# Side-chain swaps in a nanobody against Trp repressor-binding protein

A loop tyrosine stands out in this site on the Lactobacillus Trp repressor-binding protein, meeting the starting nanobody through both hydrogen bonds and packing. Every complex described here is a computed model, and every binding outcome a prediction drawn from such models.

Target: MKKLIAHYSWSGTTKKAAQKLAKKEGADLLEITVPGHVYELGMRQVADLAISQLDNNEYPVIAHDQVPLVSYDQIIVAAPVWSGEPAVPAYSFLNANFPGFYNSMSKKPTITAFFEV

Starting nanobody: QVQLVESGGGLVQAGGSLRLSCAASGFTFSNNPMGWYRQAPGKQRELVAAIGAGGITDYADFVKGRFTISRGNAKNTVYLQMNSLSVEDTAVYYCATVRISLSRGKPTPYWGQGTQVTVSS

Here is the predicted structure of the unmutated complex.
């Protein structure tokens, strides 16, 4: 089973958790970053911004290495939780790379979420 | 508010081609995924093709290379080029933007009104 952990980290906590999980699961790692200073804010401001972004279908530009995502059996999206949702860059990643909503459980790769506070 | 307006449907003979267009407004088009879905009488709406914010595409298995989705971000428009059409492709075709949900709540898809494609033998 070929696994990838695509991770976004605000404070570094999720990055460390993703690295630990990758060793445990034998998974490859893919770091997602946000160019610019979009989330260089306090936690309350980030949470408020995240709510506004999701409510308005507004997603940050992201960067990550180009890898053959469809070659994986499973992609784990690791991100912090902002206002009860995965951090918005996780959605940017899905919007860019997995546009088909309602993917059946038989369709590869399967996409799951992993959150570390 | 999100608005999606399809055009380009019509009647075409089997083996023929059509190009569908969908003009989008009311959101940041370039950062949102777009898709084409279809619904034949008595059947569930199904994905035909989808295109990500960065241009990565996904197609239903039944497309078999006959259709091509593309997007013009400068024009806020998504396209579906349909070649080698058969009677089984007869359906109402809908433009949509739909977010994959990572949370418990279902996202609300935004649909256009649809455009009829009819393939005659």

Numbering is sequential along each chain, with no antibody scheme. The tyrosine is target Y59, contacted by the binder's CDR1 and CDR3 loops, while CDR2 lies along target N95 to P99. Each design makes swaps in the baseline, the best binder so far.

## N31E and G54L

Binder N31 hydrogen-bonds to the backbone of target Y59, and binder G54 grazes target A96. Do N31E and G54L together leave the target bound more firmly in the model?

Result: No, less firmly, so the starting nanobody remains the baseline. No reliable pose emerges, and neither swap can be blamed alone.

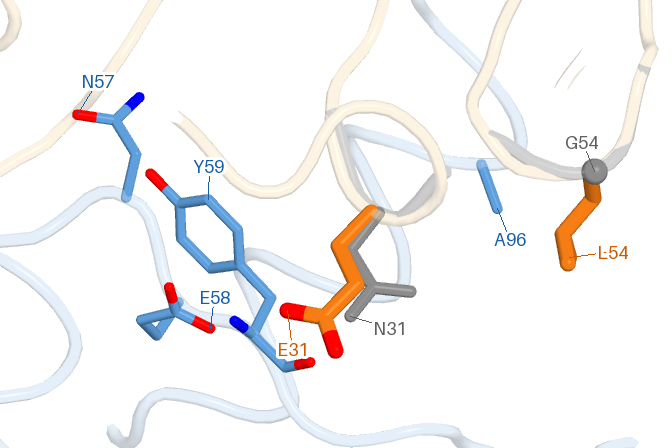
G54L and N31E laid onto the earlier pose near target N57, E58, Y59 and A96, with old side chains gray, new ones orange and target residues blue. Each close-up shows one of several predicted models, with close polar atoms joined by dashes; only those that persist from model to model count as bonds in the text.

## N31T and V98P

Binder N31 bonds to target Y59's backbone, while V98 in CDR3 rests against target F101. Is N31T with V98P predicted to be deleterious to binding?

Result: No, it is advantageous, and both swaps carry forward. The pose shifts. T31 keeps the bond and adds packing against target Y59, while P98 meets target Y102 and hydrogen-bonds through its backbone to target N57. Threonine's methyl group or proline's rigidity may help, but their effects cannot be separated.

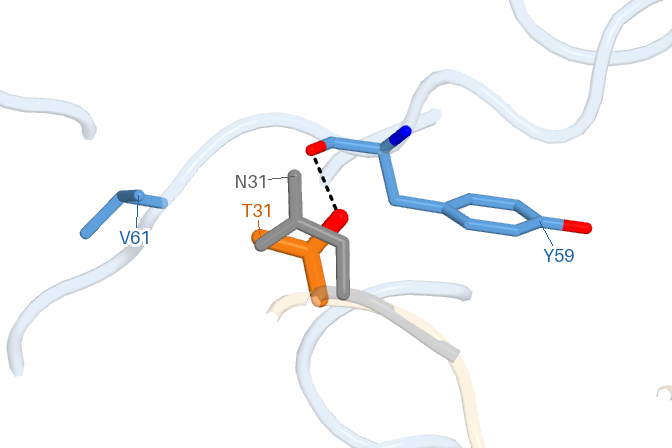
N31T beside target Y59 and V61.

## N32S

N32 in CDR1 hydrogen-bonds to the backbone and side chain of target N57 and leans on target Y59. Before ordering N32S, should we expect better or worse binding?

Result: Worse; predicted binding drops. The pose is uncertain, but serine may be too short to make both bonds.

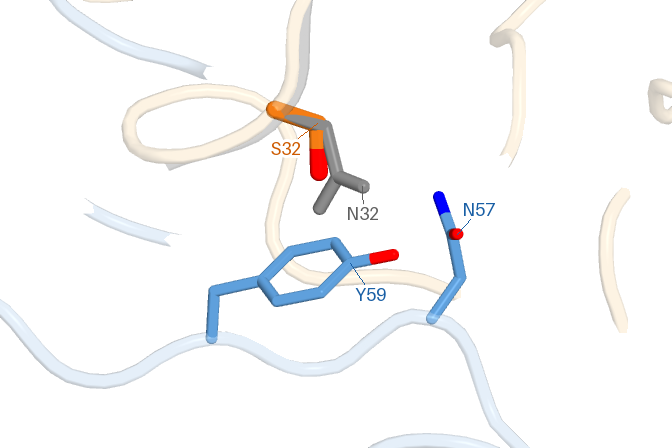
N32S beside target N57 and Y59.

## N32R

Arginine now replaces the same partner of target N57 and Y59. Is predicted binding lost with N32R?

Result: Yes, it declines, and no dependable pose is found. Arginine has hydrogen-bond donors to spare, but probably carries them too far out to mimic the compact amide.

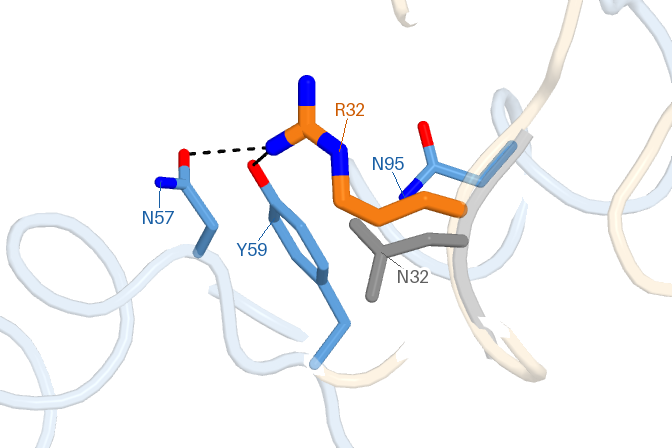
N32R beside target N57, Y59 and N95.

## G52I and Y110Q

G52 in CDR2 brushes target N95, A96 and P99, and Y110 in CDR3 lies against target N57. What would you anticipate from G52I with Y110Q?

Result: A large decline in predicted binding, with no settled pose. Isoleucine may crowd the target, or the tyrosine ring may be missed; this design cannot distinguish the two.

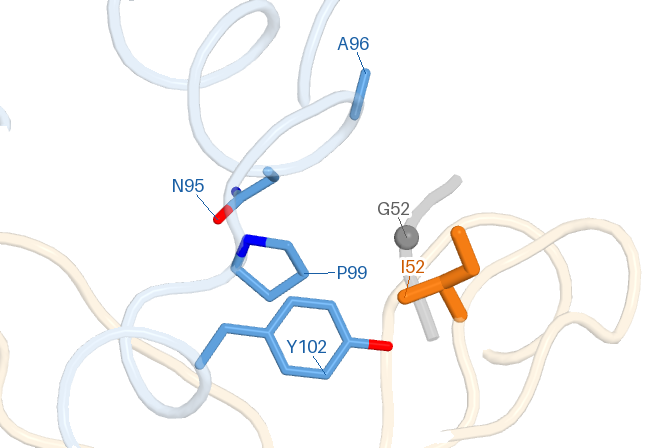
G52I beside target N95, A96, P99 and Y102.

## N32V

Binder N32 still bonds to target N57 and contacts target Y59. Does N32V leave the modelled target bound more firmly than the baseline does?

Result: No, less firmly, and the pose is unresolved. Valine's side chain cannot hydrogen-bond. Taken with serine and arginine, this suggests that both the reach and the polarity of asparagine matter.

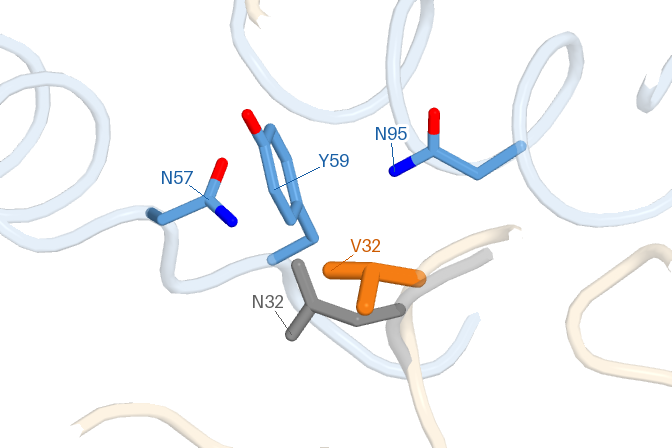
N32V beside target N57, Y59 and N95.

## R99S

In the baseline, R99 of CDR3 hydrogen-bonds to the backbone of target D55. Is R99S deleterious to predicted binding?

Result: Yes, strongly so. The binder cannot be placed reliably, and serine presumably falls well short of the backbone that arginine reaches.

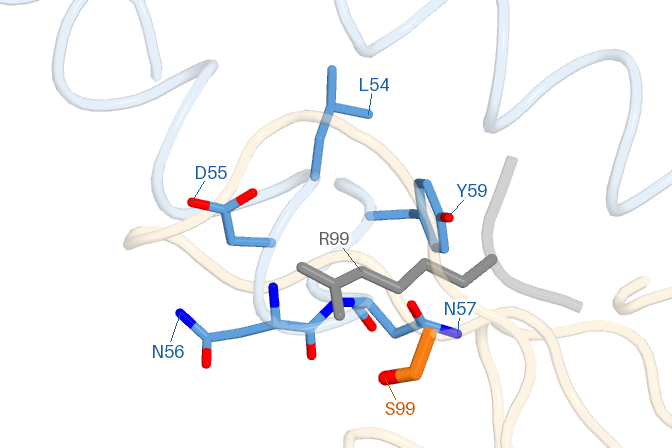
R99S laid onto the earlier pose near target L54, D55, N56, N57 and Y59.

## R99Y

Tyrosine is a larger replacement for the arginine that bonds to target D55. If we order R99Y, should we expect it to bind better or worse?

Result: Much worse; predicted binding drops sharply, leaving no clear pose. Bulk alone seems a poor substitute for a flexible, positively charged donor near acidic target D55 and E58.

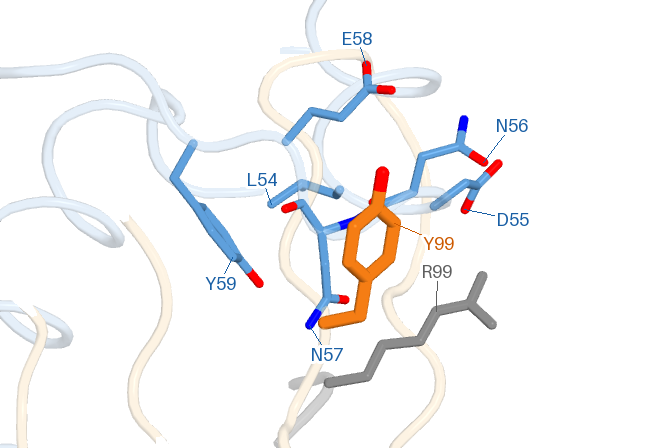
R99Y laid onto the earlier pose near target L54 through Y59.

## G52S

Binder G52 makes only glancing contact with target N95, A96 and P99. Is predicted binding lost with G52S?

Result: No, much is gained, and this becomes the baseline. S52 hydrogen-bonds to target A96's backbone and packs against target F98. The pose shifts: binder G54 gains a backbone bond to target A96 and binder L47 meets target F101, while binder P98 trades target N57 and Y102 for G100. A small hydroxyl probably suits this close approach to the target's backbone.

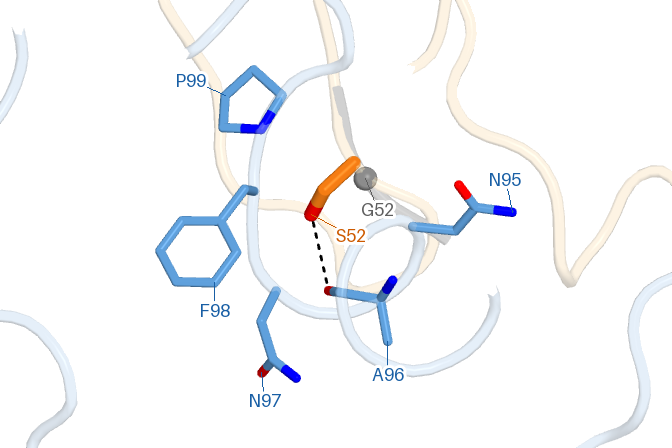
G52S beside target N95 through P99.

## I56G

I56 in CDR2 sits against target N97 and P99. If you tried I56G, what outcome would you anticipate?

Result: A large decline in predicted binding. Glycine only skims target P99, and binder S52 loses its packing with target F98. New contacts to target Y102 and N103 apparently cannot replace the hydrophobic cover that isoleucine supplies.

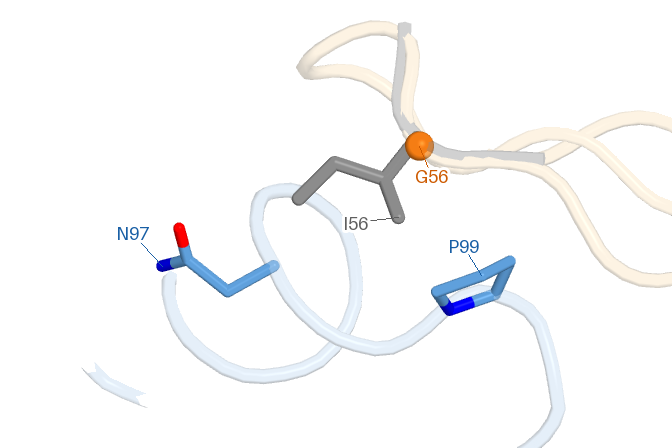
I56G beside target N97 and P99.

## R99Q

In the current pose, binder R99 hydrogen-bonds to target N57 and Y59. Is the target predicted to be held more firmly with R99Q?

Result: No, less firmly. Glutamine loses those bonds and merely brushes target L54 and N57. Though polar, it may lack the necessary length or charge.

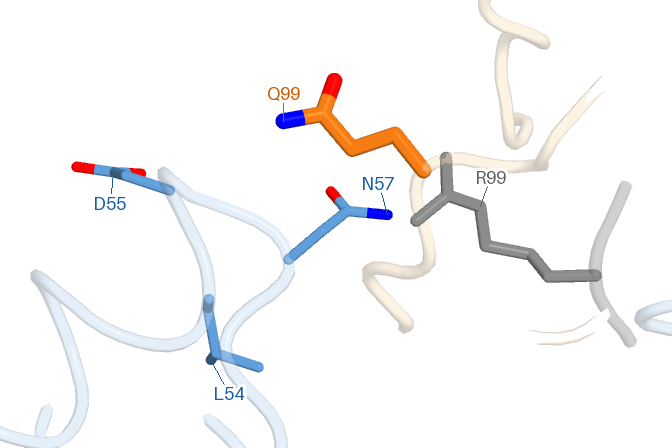
R99Q near target L54, D55 and N57, with the old binder laid onto the new pose.

## S101R

S101 in CDR3 has no lasting contact with the target. Is S101R deleterious to modelled binding?

Result: No, it is advantageous, and it joins the baseline. R101 forms a salt bridge with target D55 and packs against target L54 and E85. Elsewhere, binder P98 regains its bond to target N57 as binder R99 loses its own. A long, positive side chain plausibly complements acidic residues beyond serine's reach.

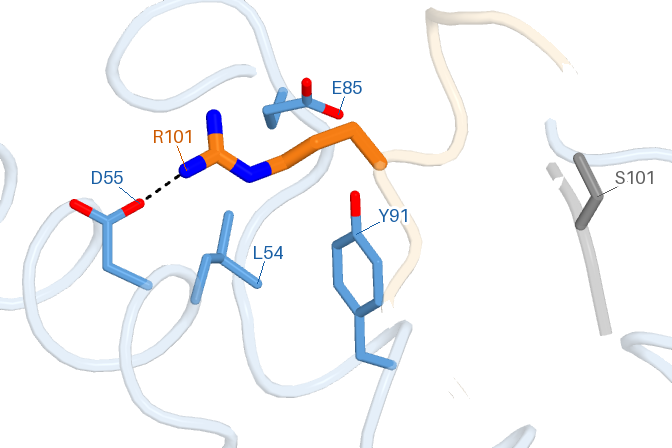
S101R near target L54, D55, E85 and Y91, with the old binder laid onto the new pose.

## I51P and S52R

Binder I51 scarcely reaches target P99, while binder S52 packs against it and bonds to target A96's backbone. Would a variant ordered with I51P and S52R be expected to bind better or worse?

Result: Far worse; predicted binding falls and no trustworthy pose remains. Arginine may not fit where serine does, and proline may distort CDR2. Either could be responsible.

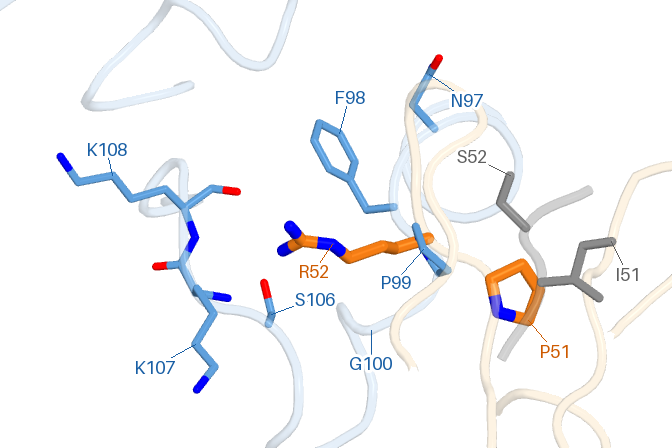
S52R and I51P laid onto the earlier pose near target N97 through G100 and S106 through K108.

## D58F

D58 in CDR2 rests on target P99 and M105. Is predicted binding lost with D58F?

Result: No, it is preserved at about the same level, and the baseline keeps aspartate. Phenylalanine touches the same residues, and binder R101 adds a bond to target L54's backbone. The charge at binder position 58 seems to matter little.

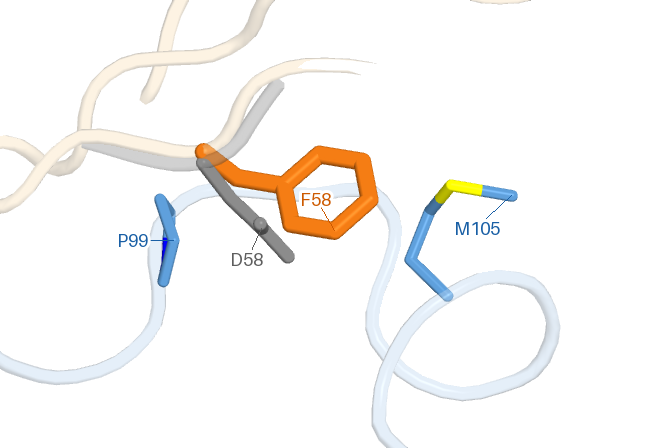
D58F beside target P99 and M105.

## L102E

L102 in CDR3 nestles among target P86, Y91, L94 and F101, and its backbone bonds to target E85 and Y91. What would you anticipate from L102E?

Result: Essentially no change in predicted binding, so leucine stays. Glutamate makes no persistent contact, and binder R101 and S103 both lose touch with target E85. The contacts do not explain why this costs so little.

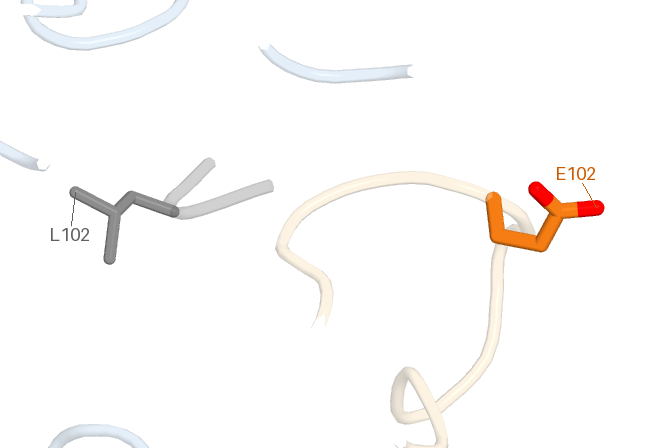
L102E, with the old binder laid onto the new pose and no target residue close enough to draw.

## G54M

G54 in CDR2 shares a backbone-to-backbone hydrogen bond with target A96. Does G54M leave the target bound more firmly in the model?

Result: Yes, more firmly, and the swap is kept. M54 packs against target A96 in place of that bond, so added nonpolar contact may outweigh the loss. The earlier leucine here came with N31E on a different baseline, which prevents a direct comparison.

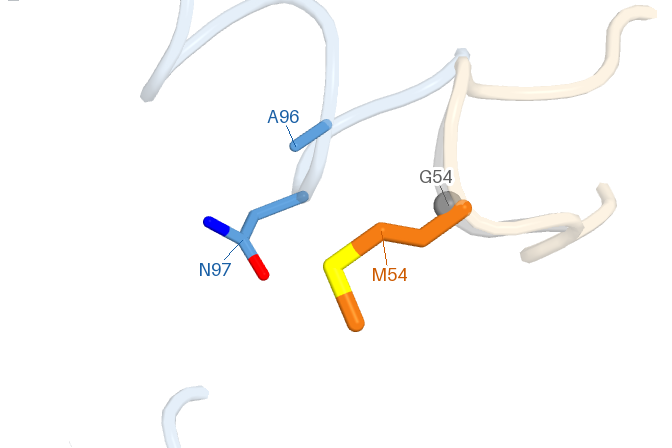
G54M beside target A96 and N97.

## What this target wants from a binder

The best design carries N31T, G52S, G54M, V98P and S101R. It is predicted to bind far better than the start, with a confidently modelled interface.

Final nanobody: QVQLVESGGGLVQAGGSLRLSCAASGFTFSTNPMGWYRQAPGKQRELVAAISAMGITDYADFVKGRFTISRGNAKNTVYLQMNSLSVEDTAVYYCATPRIRLSRGKPTPYWGQGTQVTVSS

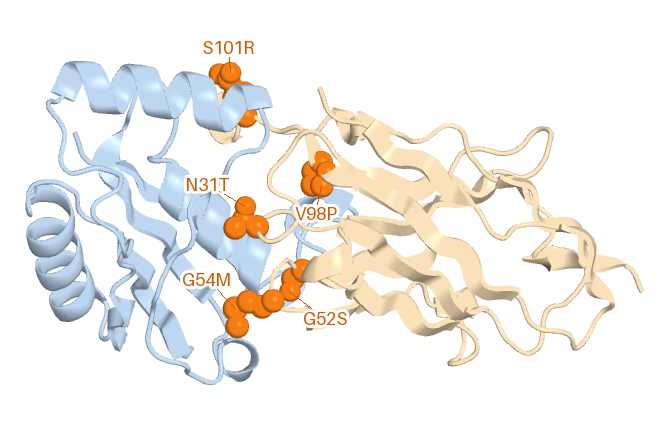
The final complex, with the target pale blue, the binder pale orange and side chains that differ from the start as orange spheres.

Around target N57 and Y59, the predictions favor asparagine at binder position 32 and arginine at 99, each of which outperforms every replacement tried. The final contacts do not explain that arginine's value, since it has no clear partner there. Binder T31 and P98 are favored as a pair.

Along target N95 to P99, the predictions favor a small hydrogen-bonding serine at binder position 52, methionine at 54 and hydrophobic isoleucine at 56. Near acidic target D55 and E85, they favor arginine at binder position 101. Binder positions 58 and 102 each tolerate a drastic swap, so many contacts need not make a residue essential.

The models argue against replacing binder N32 or R99 and against stripping binder I56 to glycine. Bulky residues at binder position 52 also look risky, though they appear only alongside other swaps.